# Shaping a minibinder for a DUF6144 family protein

The binder covers a largely helical surface of a DUF6144 family protein from Eubacteriales, where nonpolar side chains lie among charged residues and neighbouring loops. All structures and binding effects described here are computed, not measured.

Target sequence: MSKCSEWIEDMLGAIKESQNPEAISMIECCGKACASRKNTEEGIRQLKAKASNCKTRADYVSFLNEKMPVTITEVEDGIVMHLGKEGCTCPISSEISKNTDMLCECTRGHEKAVWSNFFGKPVDIEIVESFLRGGNDCVIKIII

Starting minibinder, 63 residues: SSDDYFYFFIPLLAFFFYLRNKKNGGTPEDAMKQIQKMSPEEFDDLADDVYANPDDFKKLLKE

The two are predicted to dock like this:
């Protein structure tokens, strides 16, 4: 494991112990920065173009269930996505083995940026279940 | 990959330098600009320096 990976594990541990809200928010910002990469933005642009005829939340749910290998259901204030084993998407998660539960804030930031871009307006993200926290699925709720 | 690695570290390192300097008027933007210009070798040297002082980071988080 690299010196940087060890430092990240130690820093995540310190943030978890301290519960400093600014530091937790910065983990979210790391996820947002990851989502701002050109390849990610291009993928979102192409998906938005294919969704151009969607008008209602139900239209989007039908579209996403058709186009993505995930299960998407509509709920009162948004949609729930079952993303599977590869859905907990912080790239650093393959580089570290300790304090990975803290990477859920990175996942939340990443998904918030992706889906705010896709829907063209701010959304919120709740991590309902995550492999990074010892769960058996990656389940997010997109609050629209 | 190494690109994802850089993006993940930049906000956290910027936050660390911000915390060290906020008492003296430093900004997160100043820290971010400094870190964004680093080569991978410069980044590793910085990580070594920060790693050598882990208690400093923990203390800053409690303020």
């Amino acid at each position: 494991m690299s010196k940087c990976s060890e430092w990240i594990e130690d820093m995540l541990g310190a943030i978890k112990e301290s519960q400093n809200p600014e530091a937790i928010s910065m983990i979210e910002c790391c996820g947002k920065a990851c989502a701002s990469r050109k390849n990610t933005e291009e993928g979102i642009r192409q998906l938005k173009a294919k969704a151009s005829n969607c008008k209602t939340r139900a239209d989007y749910v039908s579209f996403l269930n058709e186009k993505m290998p995930v299960t998407i259901t509509e709920v009162e204030d948004g949609i729930v996505m079952h993303l599977g084993k590869e859905g907990c998407t912080c790239p650093i998660s393959s580089e570290i083995s300790k304090n990975t539960d803290m990477l859920c804030e990175c996942t939340r930031g990443h998904e918030k940026a992706v889906w705010s871009n896709f829907f063209g307006k701010p959304v919120d993200i709740e991590i309902v279940e995550s492999f990074l926290r010892g769960g058996n699925d990656c389940v997010i709720k997109i609050i629209i | 990959s190494s690109d994802d690695y850089f993006y993940f570290f930049i906000p956290l390192l910027a936050f660390f330098f911000y915390l060290r300097n906020k008492k003296n008027g430093g900004t997160p933007e100043d820290a971010m600009k400094q870190i964004q210009k680093m080569s991978p070798e410069e980044f590793d040297d910085l990580a070594d320096d920060v790693y050598a002082n882990p208690d400093d980071f923990k203390k800053l988080l409690k303020e």

Each variant is built from and compared with the reference, the best design so far, which is initially the starting minibinder. Residues belong to the binder unless marked as the target's.

## F9A + L12E

What happens when Phe9 and Leu12 in helix 1 become alanine and glutamate?

Prediction: The pair is expected to reduce affinity and is dropped. Neither this variant nor the start can be placed reliably on the target, so contacts cannot explain the loss.

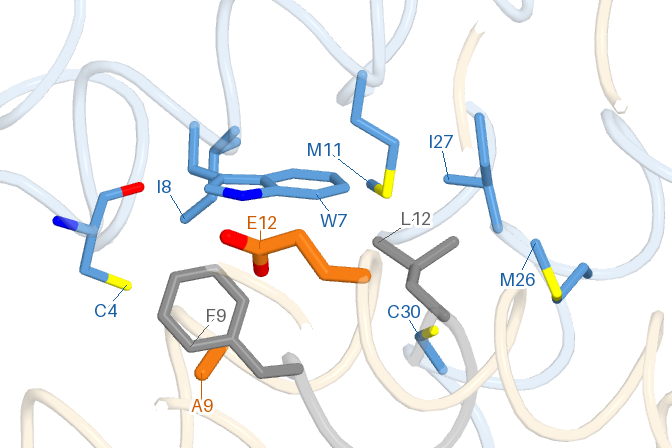
L12E and F9A near target Trp7, Ile8 and Met11, with old side chains gray, new ones orange and target residues blue. Here and below, any dashes link polar atoms that lie close in one sampled model; the description keeps to bonds found in a majority of the models.

## F8I + Y51K

How does isoleucine at position 8 fare alongside lysine at position 51, in helix 3?

Prediction: Predicted binding is essentially unchanged, and the start remains the reference. Two aromatic rings are gone, but there is still no dependable binding geometry to interpret.

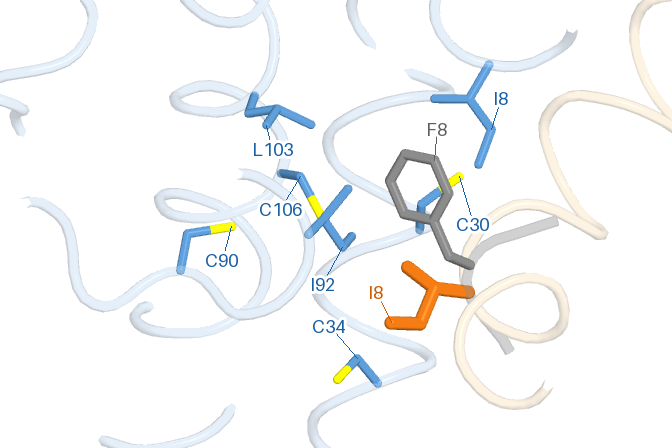
F8I with target Cys30, Ile92, Leu103 and Cys106.

## Y5F + Y7I

What if two helix 1 tyrosines become phenylalanine and isoleucine?

Prediction: Predicted binding is improved, making this the reference. A defined complex emerges, with Phe5 against target Met1, Cys4, Ser5, Ile8 and Glu95, and Ile7 against target Cys34 and Arg37. The smaller isoleucine may let the helix settle, though neither change is tested alone.

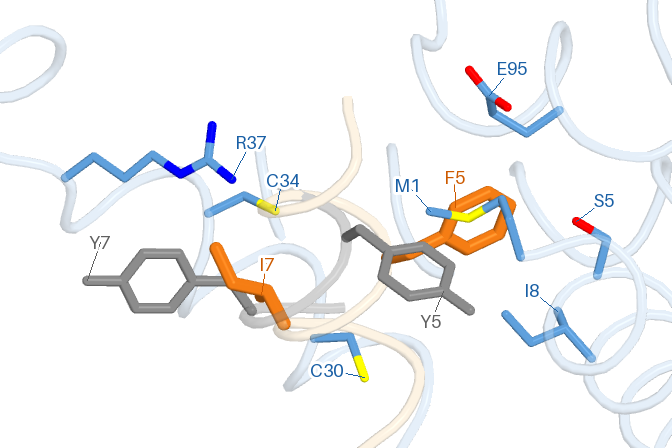
Y5F and Y7I with target Ser5, Ile8, Cys34 and Arg37.

## Y18N + Y51K

What follows from replacing Tyr18 in helix 1 with asparagine and Tyr51 with lysine?

Prediction: A large predicted loss rules the pair out. In the reference, Tyr18 hydrogen-bonds to target Glu22, while Tyr51 hydrogen-bonds to target Glu6 and rests on target Trp7. Without these tyrosines the binder has no reliable placement, suggesting that at least one helps anchor it.

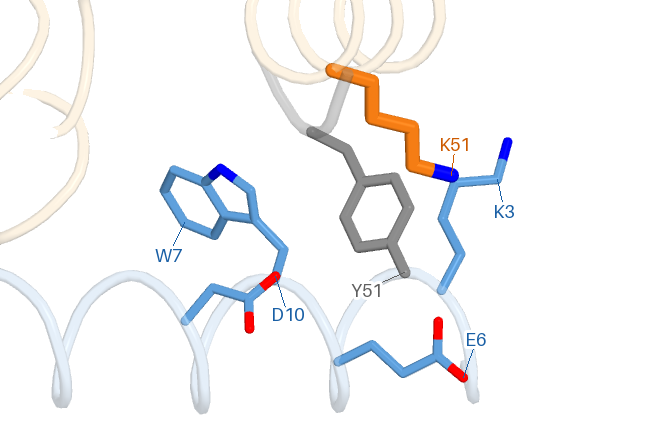
Y51K, overlaid on the earlier design's pose, with target Glu6, Trp7 and Asp10.

## F5Y + P11H

What if tyrosine returns to position 5 while histidine replaces Pro11 in helix 1?

Prediction: These changes are expected to enhance affinity greatly, and both are kept. Tyr5 retains packing with target Cys4, Ile8 and Glu95 and adds hydrogen bonds to the side chain and backbone of target Ser5. His11 touches target Cys30, as proline does, and also target Met26. Removing proline may steady the helix too, but the contributions cannot be separated.

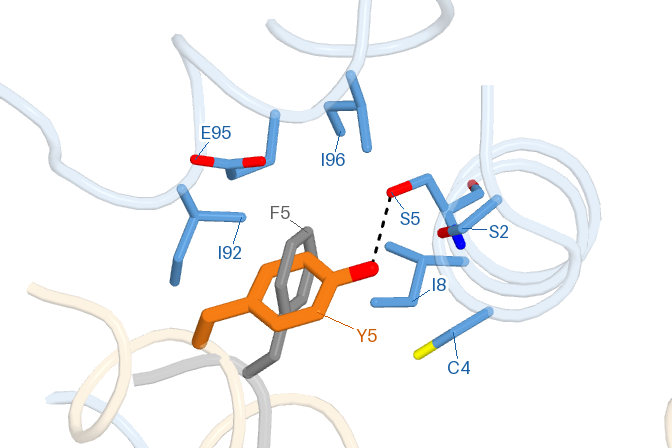
F5Y with target Cys4, Ser5, Ile8 and Glu95.

## H11I + V50Y + Y51W

How does isoleucine at position 11 combine with larger rings at positions 50 and 51 in helix 3?

Prediction: Predicted binding is sharply reduced, so the reference stands. There, His11 meets target Met26 and Cys30, and Val50 and Tyr51 both touch target Trp7. The variant's position is uncertain. Crowding around that tryptophan is conceivable, but no single change can be blamed.

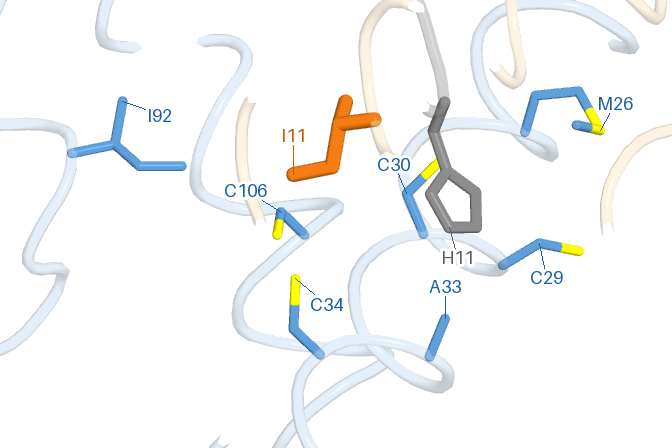
H11I with target Met26, Cys29 and Cys30.

## H11W + Y51L

What do tryptophan at position 11 and leucine at position 51 bring?

Prediction: They bring a large predicted loss and are discarded. Trp11 reaches a nonpolar pocket that includes target Ile27, Ile92, Leu103 and Cys106. However, position 51 loses target Trp7, and Asp4, Tyr5 and Leu12 each give up some packing. Burying the large ring may come at the expense of the surrounding fit.

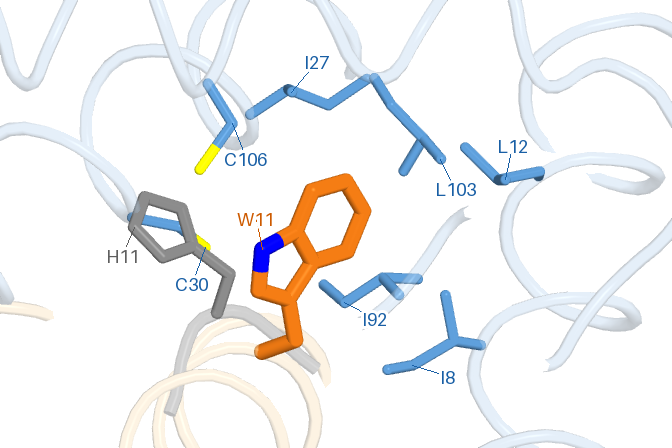
H11W, with the old binder overlaid on the new pose, near target Ile27, Cys30 and Ile92.

## D4L + V50Y

What if Asp4, early in helix 1, becomes leucine and Val50 becomes tyrosine?

Prediction: Expected affinity stays about level, and neither change is kept. Leu4 still touches target Cys34 and Pro91 but cannot form the aspartate's salt bridge to target Arg37. Tyr50 extends beyond target Trp7 to target Asp10 and Met11. Gains and losses may cancel.

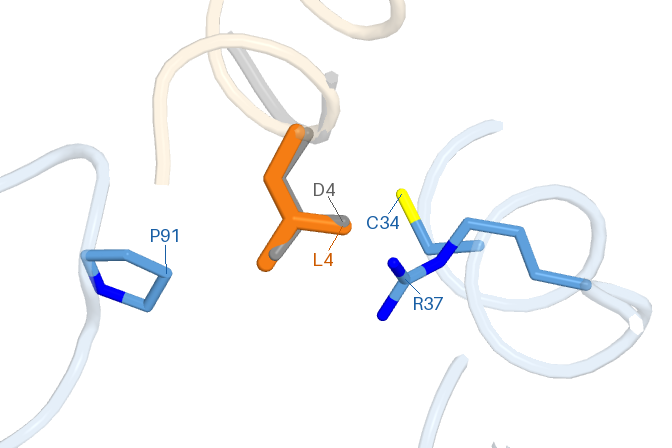
D4L with target Cys34, Arg37 and Pro91.

## L12R + F15Y

How does helix 1 respond to arginine at position 12 and tyrosine at position 15?

Prediction: The pair is expected to reduce affinity severely and is rejected. Leu12 lies among target Trp7, Ile8, Met11 and Met26, whereas Arg12 meets only target Cys4 and Trp7. The binder shifts, taking position 15 away from target Glu22 and Ala23. A charge probably suits the leucine's nonpolar site poorly.

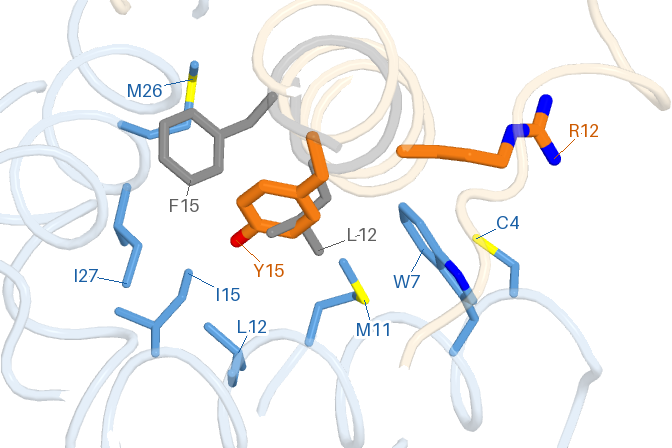
F15Y and L12R with target Trp7, Met11 and Met26.

## H11F + L12M

What happens with phenylalanine at position 11 and methionine beside it?

Prediction: Predicted binding falls steeply, and the reference holds. His11 and Leu12 both contact target Met26, but their replacements yield no trustworthy complex. Contacts therefore leave the loss unexplained, although nonpolar character alone seems insufficient here.

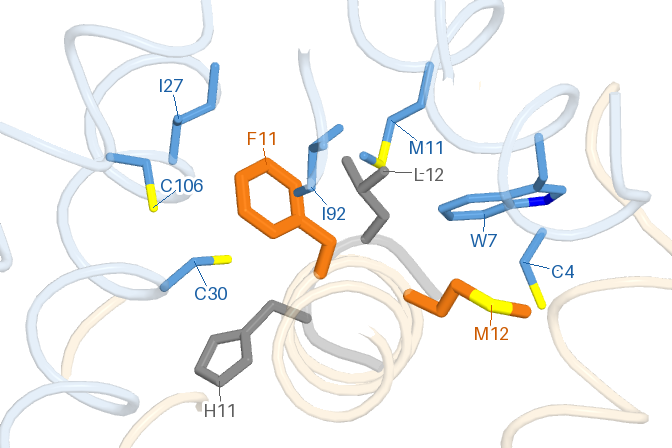
H11F and L12M with target Trp7, Met11 and Cys30.

## F9Q + P54R

What if Phe9 becomes glutamine and Pro54 in helix 3 becomes arginine?

Prediction: The predicted loss is large, and both changes are dropped. Phe9 covers target Cys4, Trp7 and Ile8, while Gln9 makes no lasting contact. Arg54 reaches target Trp7 as the binder moves. Losing the aromatic cover of this nonpolar patch is a plausible cause.

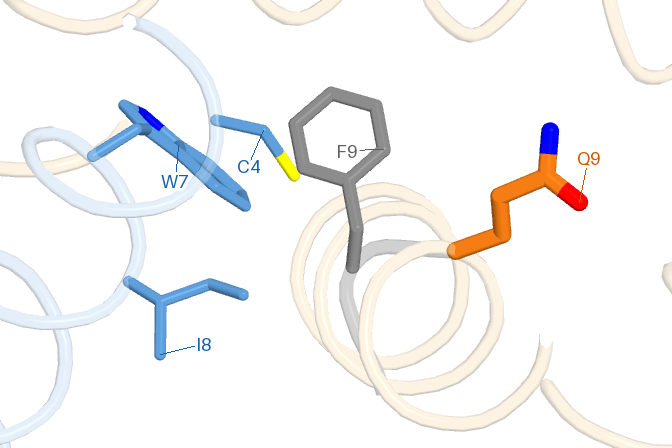
F9Q with target Cys4, Trp7 and Ile8.

## F9Y + F15L

How do tyrosine at position 9 and leucine at position 15 compare with the phenylalanines?

Prediction: Predicted binding is about the same, so the phenylalanines stay. Tyr9 preserves the ring's contacts with target Cys4, Trp7 and Ile8. Leu15 loses target Glu22 but holds target Ala23 and Met26. Both sites appear to tolerate changes that conserve their main packing.

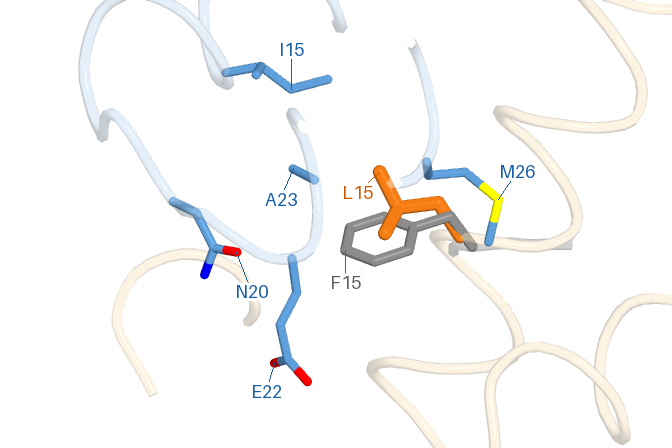
F15L with target Glu22, Ala23 and Met26.

## D4P + G26M + P54I

What comes of proline at position 4, methionine at loop position 26 and isoleucine at position 54?

Prediction: A predicted gain makes this the new reference. Pro4 replaces the salt bridge to target Arg37 with packing. Ile54 sits against target Asp10 and Met11, which Pro54 only grazes, and Phe16 gains target Met11 and Ile15. Binder Met26 makes no stable target contact. Proline is generally easier to accommodate near a helix's start, which may contribute.

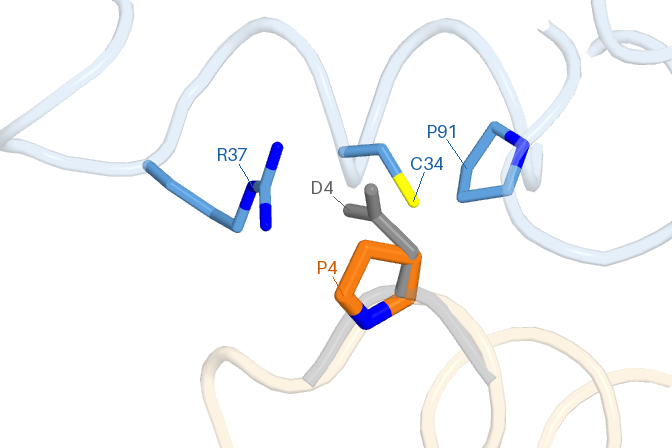
D4P with target Cys34, Arg37 and Pro91.

## P4A + F8W

What if Pro4 shrinks to alanine while Phe8 grows to tryptophan?

Prediction: Predicted binding is reduced, and the variant is set aside. Ala4 keeps target Pro91 but loses target Arg37. Trp8 occupies the phenylalanine's pocket, exchanging target Ile8 for target Cys90. The bigger ring may fit less comfortably, or the reduced packing at position 4 may matter.

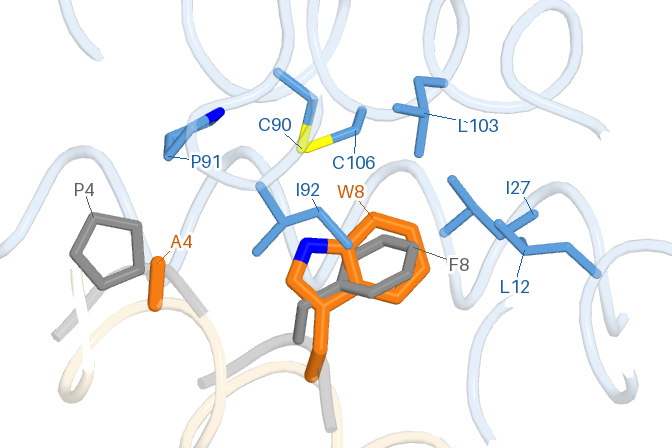
F8W and P4A with target Ile27, Cys90, Pro91 and Ile92.

## F15V + A47L

What is the effect of valine at position 15 with leucine at position 47 in helix 3?

Prediction: Expected affinity hardly moves, and the reference is retained. Val15 still meets target Ala23 and Met26, again suggesting that a ring is optional there. Position 47 loses its backbone hydrogen bond to target Trp7, perhaps offset by new packing from Leu12 and Tyr18.

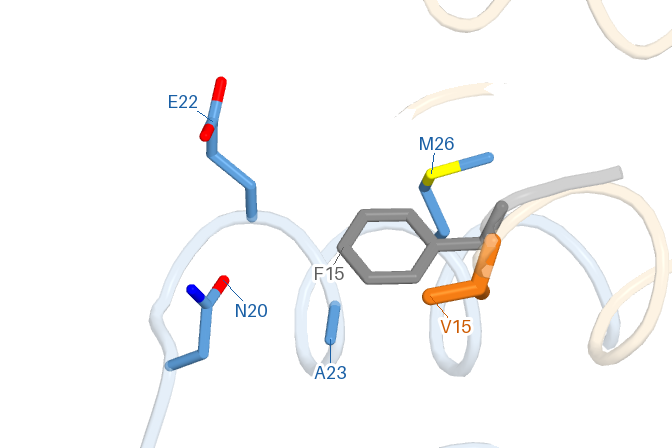
F15V with target Glu22, Ala23 and Met26.

## F8E + Y51F

How does glutamate at position 8 fare with phenylalanine at position 51?

Prediction: The combination is expected to reduce affinity greatly and is discarded. Phe8 sits in the pocket around target Ile92, Leu103 and Cys106. Glu8 instead pairs with target Arg37, while Phe51 lacks the tyrosine's hydrogen bond to target Asp10. Tyr5 also loses its bonds to target Ser5. The new salt bridge apparently cannot repay these losses.

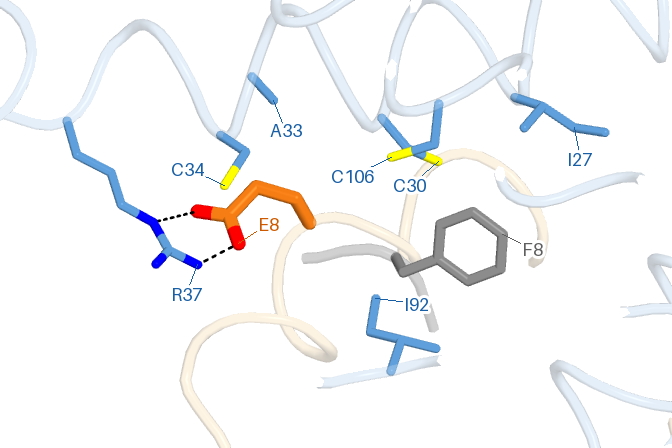
F8E with target Ala33, Cys34, Arg37 and Ile92.

## F8M + Y51K

What if the same positions take methionine and lysine?

Prediction: Predicted binding is improved, and both changes enter the reference. Met8 touches less of the pocket than Phe8 but keeps target Cys30, Ile92 and Cys106. Lys51 lies along target Trp7 and forms a salt bridge to target Asp10. Flexible packing and charge pairing may both help. Y51K also appears in earlier variants with no predicted gain, so context seems important.

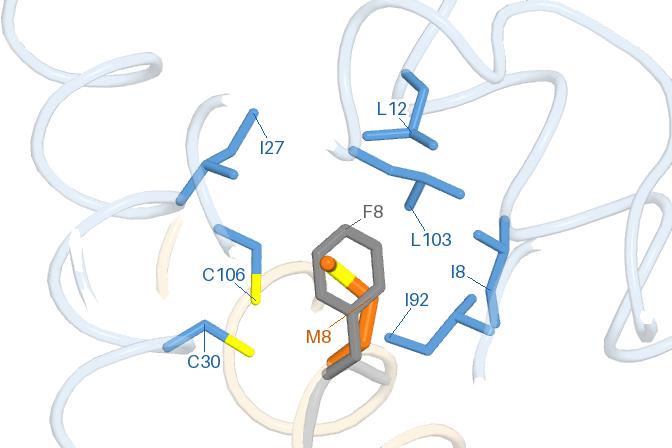
F8M with target Cys30, Ile92 and Cys106.

## S1Y + L61H

What happens near the chain ends when Ser1 becomes tyrosine and Leu61 becomes histidine?

Prediction: A large predicted loss leaves the reference in place. Position 1 makes no persistent contact either way. Leu61, in helix 3, nestles against target Ala14, Ser18 and Asn20, with a backbone hydrogen bond to the asparagine. His61 loses all of this, making it the likelier cause.

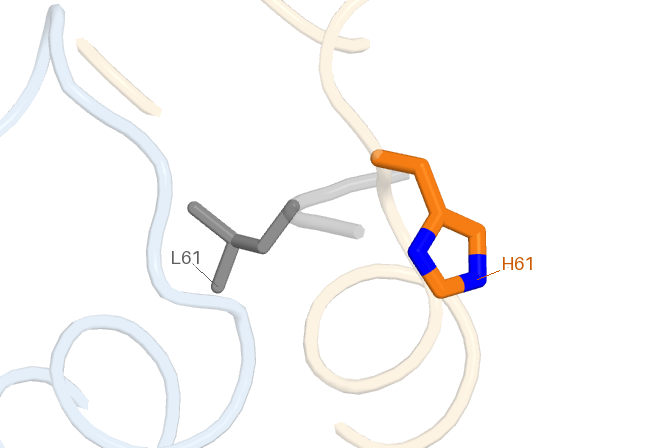
L61H, with the old binder overlaid on the new pose and no target residue near enough to draw.

## F15Y + F16W

What do tyrosine and tryptophan do at neighbouring positions 15 and 16 in helix 1?

Prediction: They are expected to reduce affinity and are not adopted. Tyr15 adds hydrogen bonds to target Glu22 and the backbone of target Ala23, but Lys22 loses its salt bridge to that glutamate. Trp16 only brushes target Met11, whereas Phe16 rests on target Met11 and Ile15. The lost contacts may outweigh the new bonds.

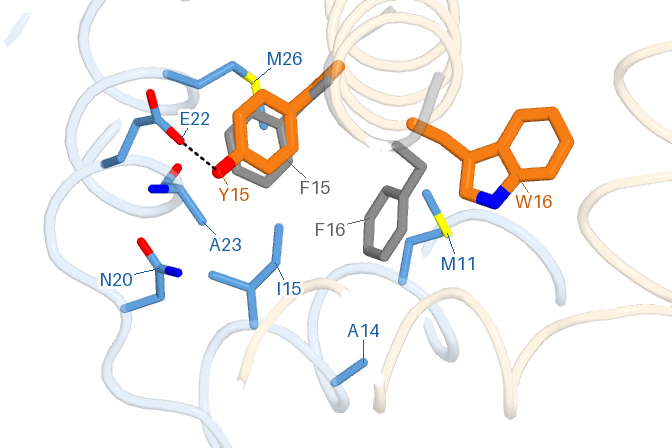
F15Y and F16W with target Met11, Ile15, Glu22 and Ala23.

## The resulting design

The best design carries D4P + Y7I + F8M + P11H + G26M + Y51K + P54I. Its interface is confidently modelled, and its predicted binding is greatly improved over the start.

Final sequence: SSDPYFIMFIHLLAFFFYLRNKKNGMTPEDAMKQIQKMSPEEFDDLADDVKANIDDFKKLLKE

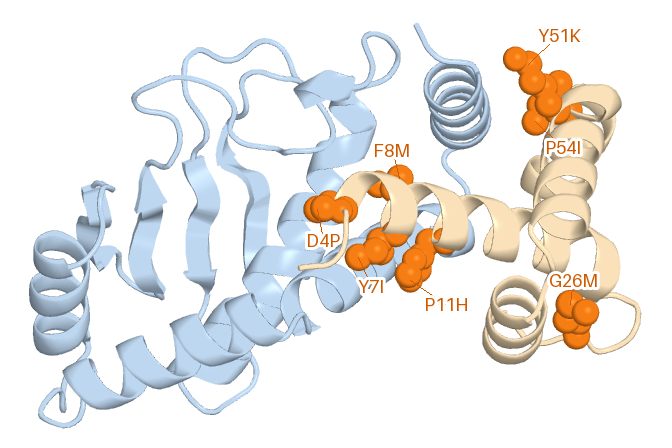
The whole final complex, with the target pale blue, the binder pale orange and side chains that differ from the start as orange spheres.

## What this target wants from a binder

The predictions favor a mostly nonpolar face on helix 1. That means methionine or phenylalanine at position 8 for the pocket around target Ile92, an aromatic ring at 9 against target Trp7 and Ile8, leucine at 12, and phenylalanine at 16 over target Met11 and Ile15. Pro4 and Ile7 cover target Cys34, Tyr5 hydrogen-bonds to target Ser5, and His11 meets target Met26 and Cys30. Position 15 accepts smaller nonpolar side chains.

On helix 3, they favor Lys51 paired with target Asp10, and aliphatic packing from Ile54 and Leu61 around target Ala14.

Because the changes come in groups, individual preferences remain inferences. The predictions argue against glutamate at 8, charges at 12, loss of the ring at 9, tryptophan at 8 or 16, bulky nonpolar replacements for His11, and histidine in place of Leu61.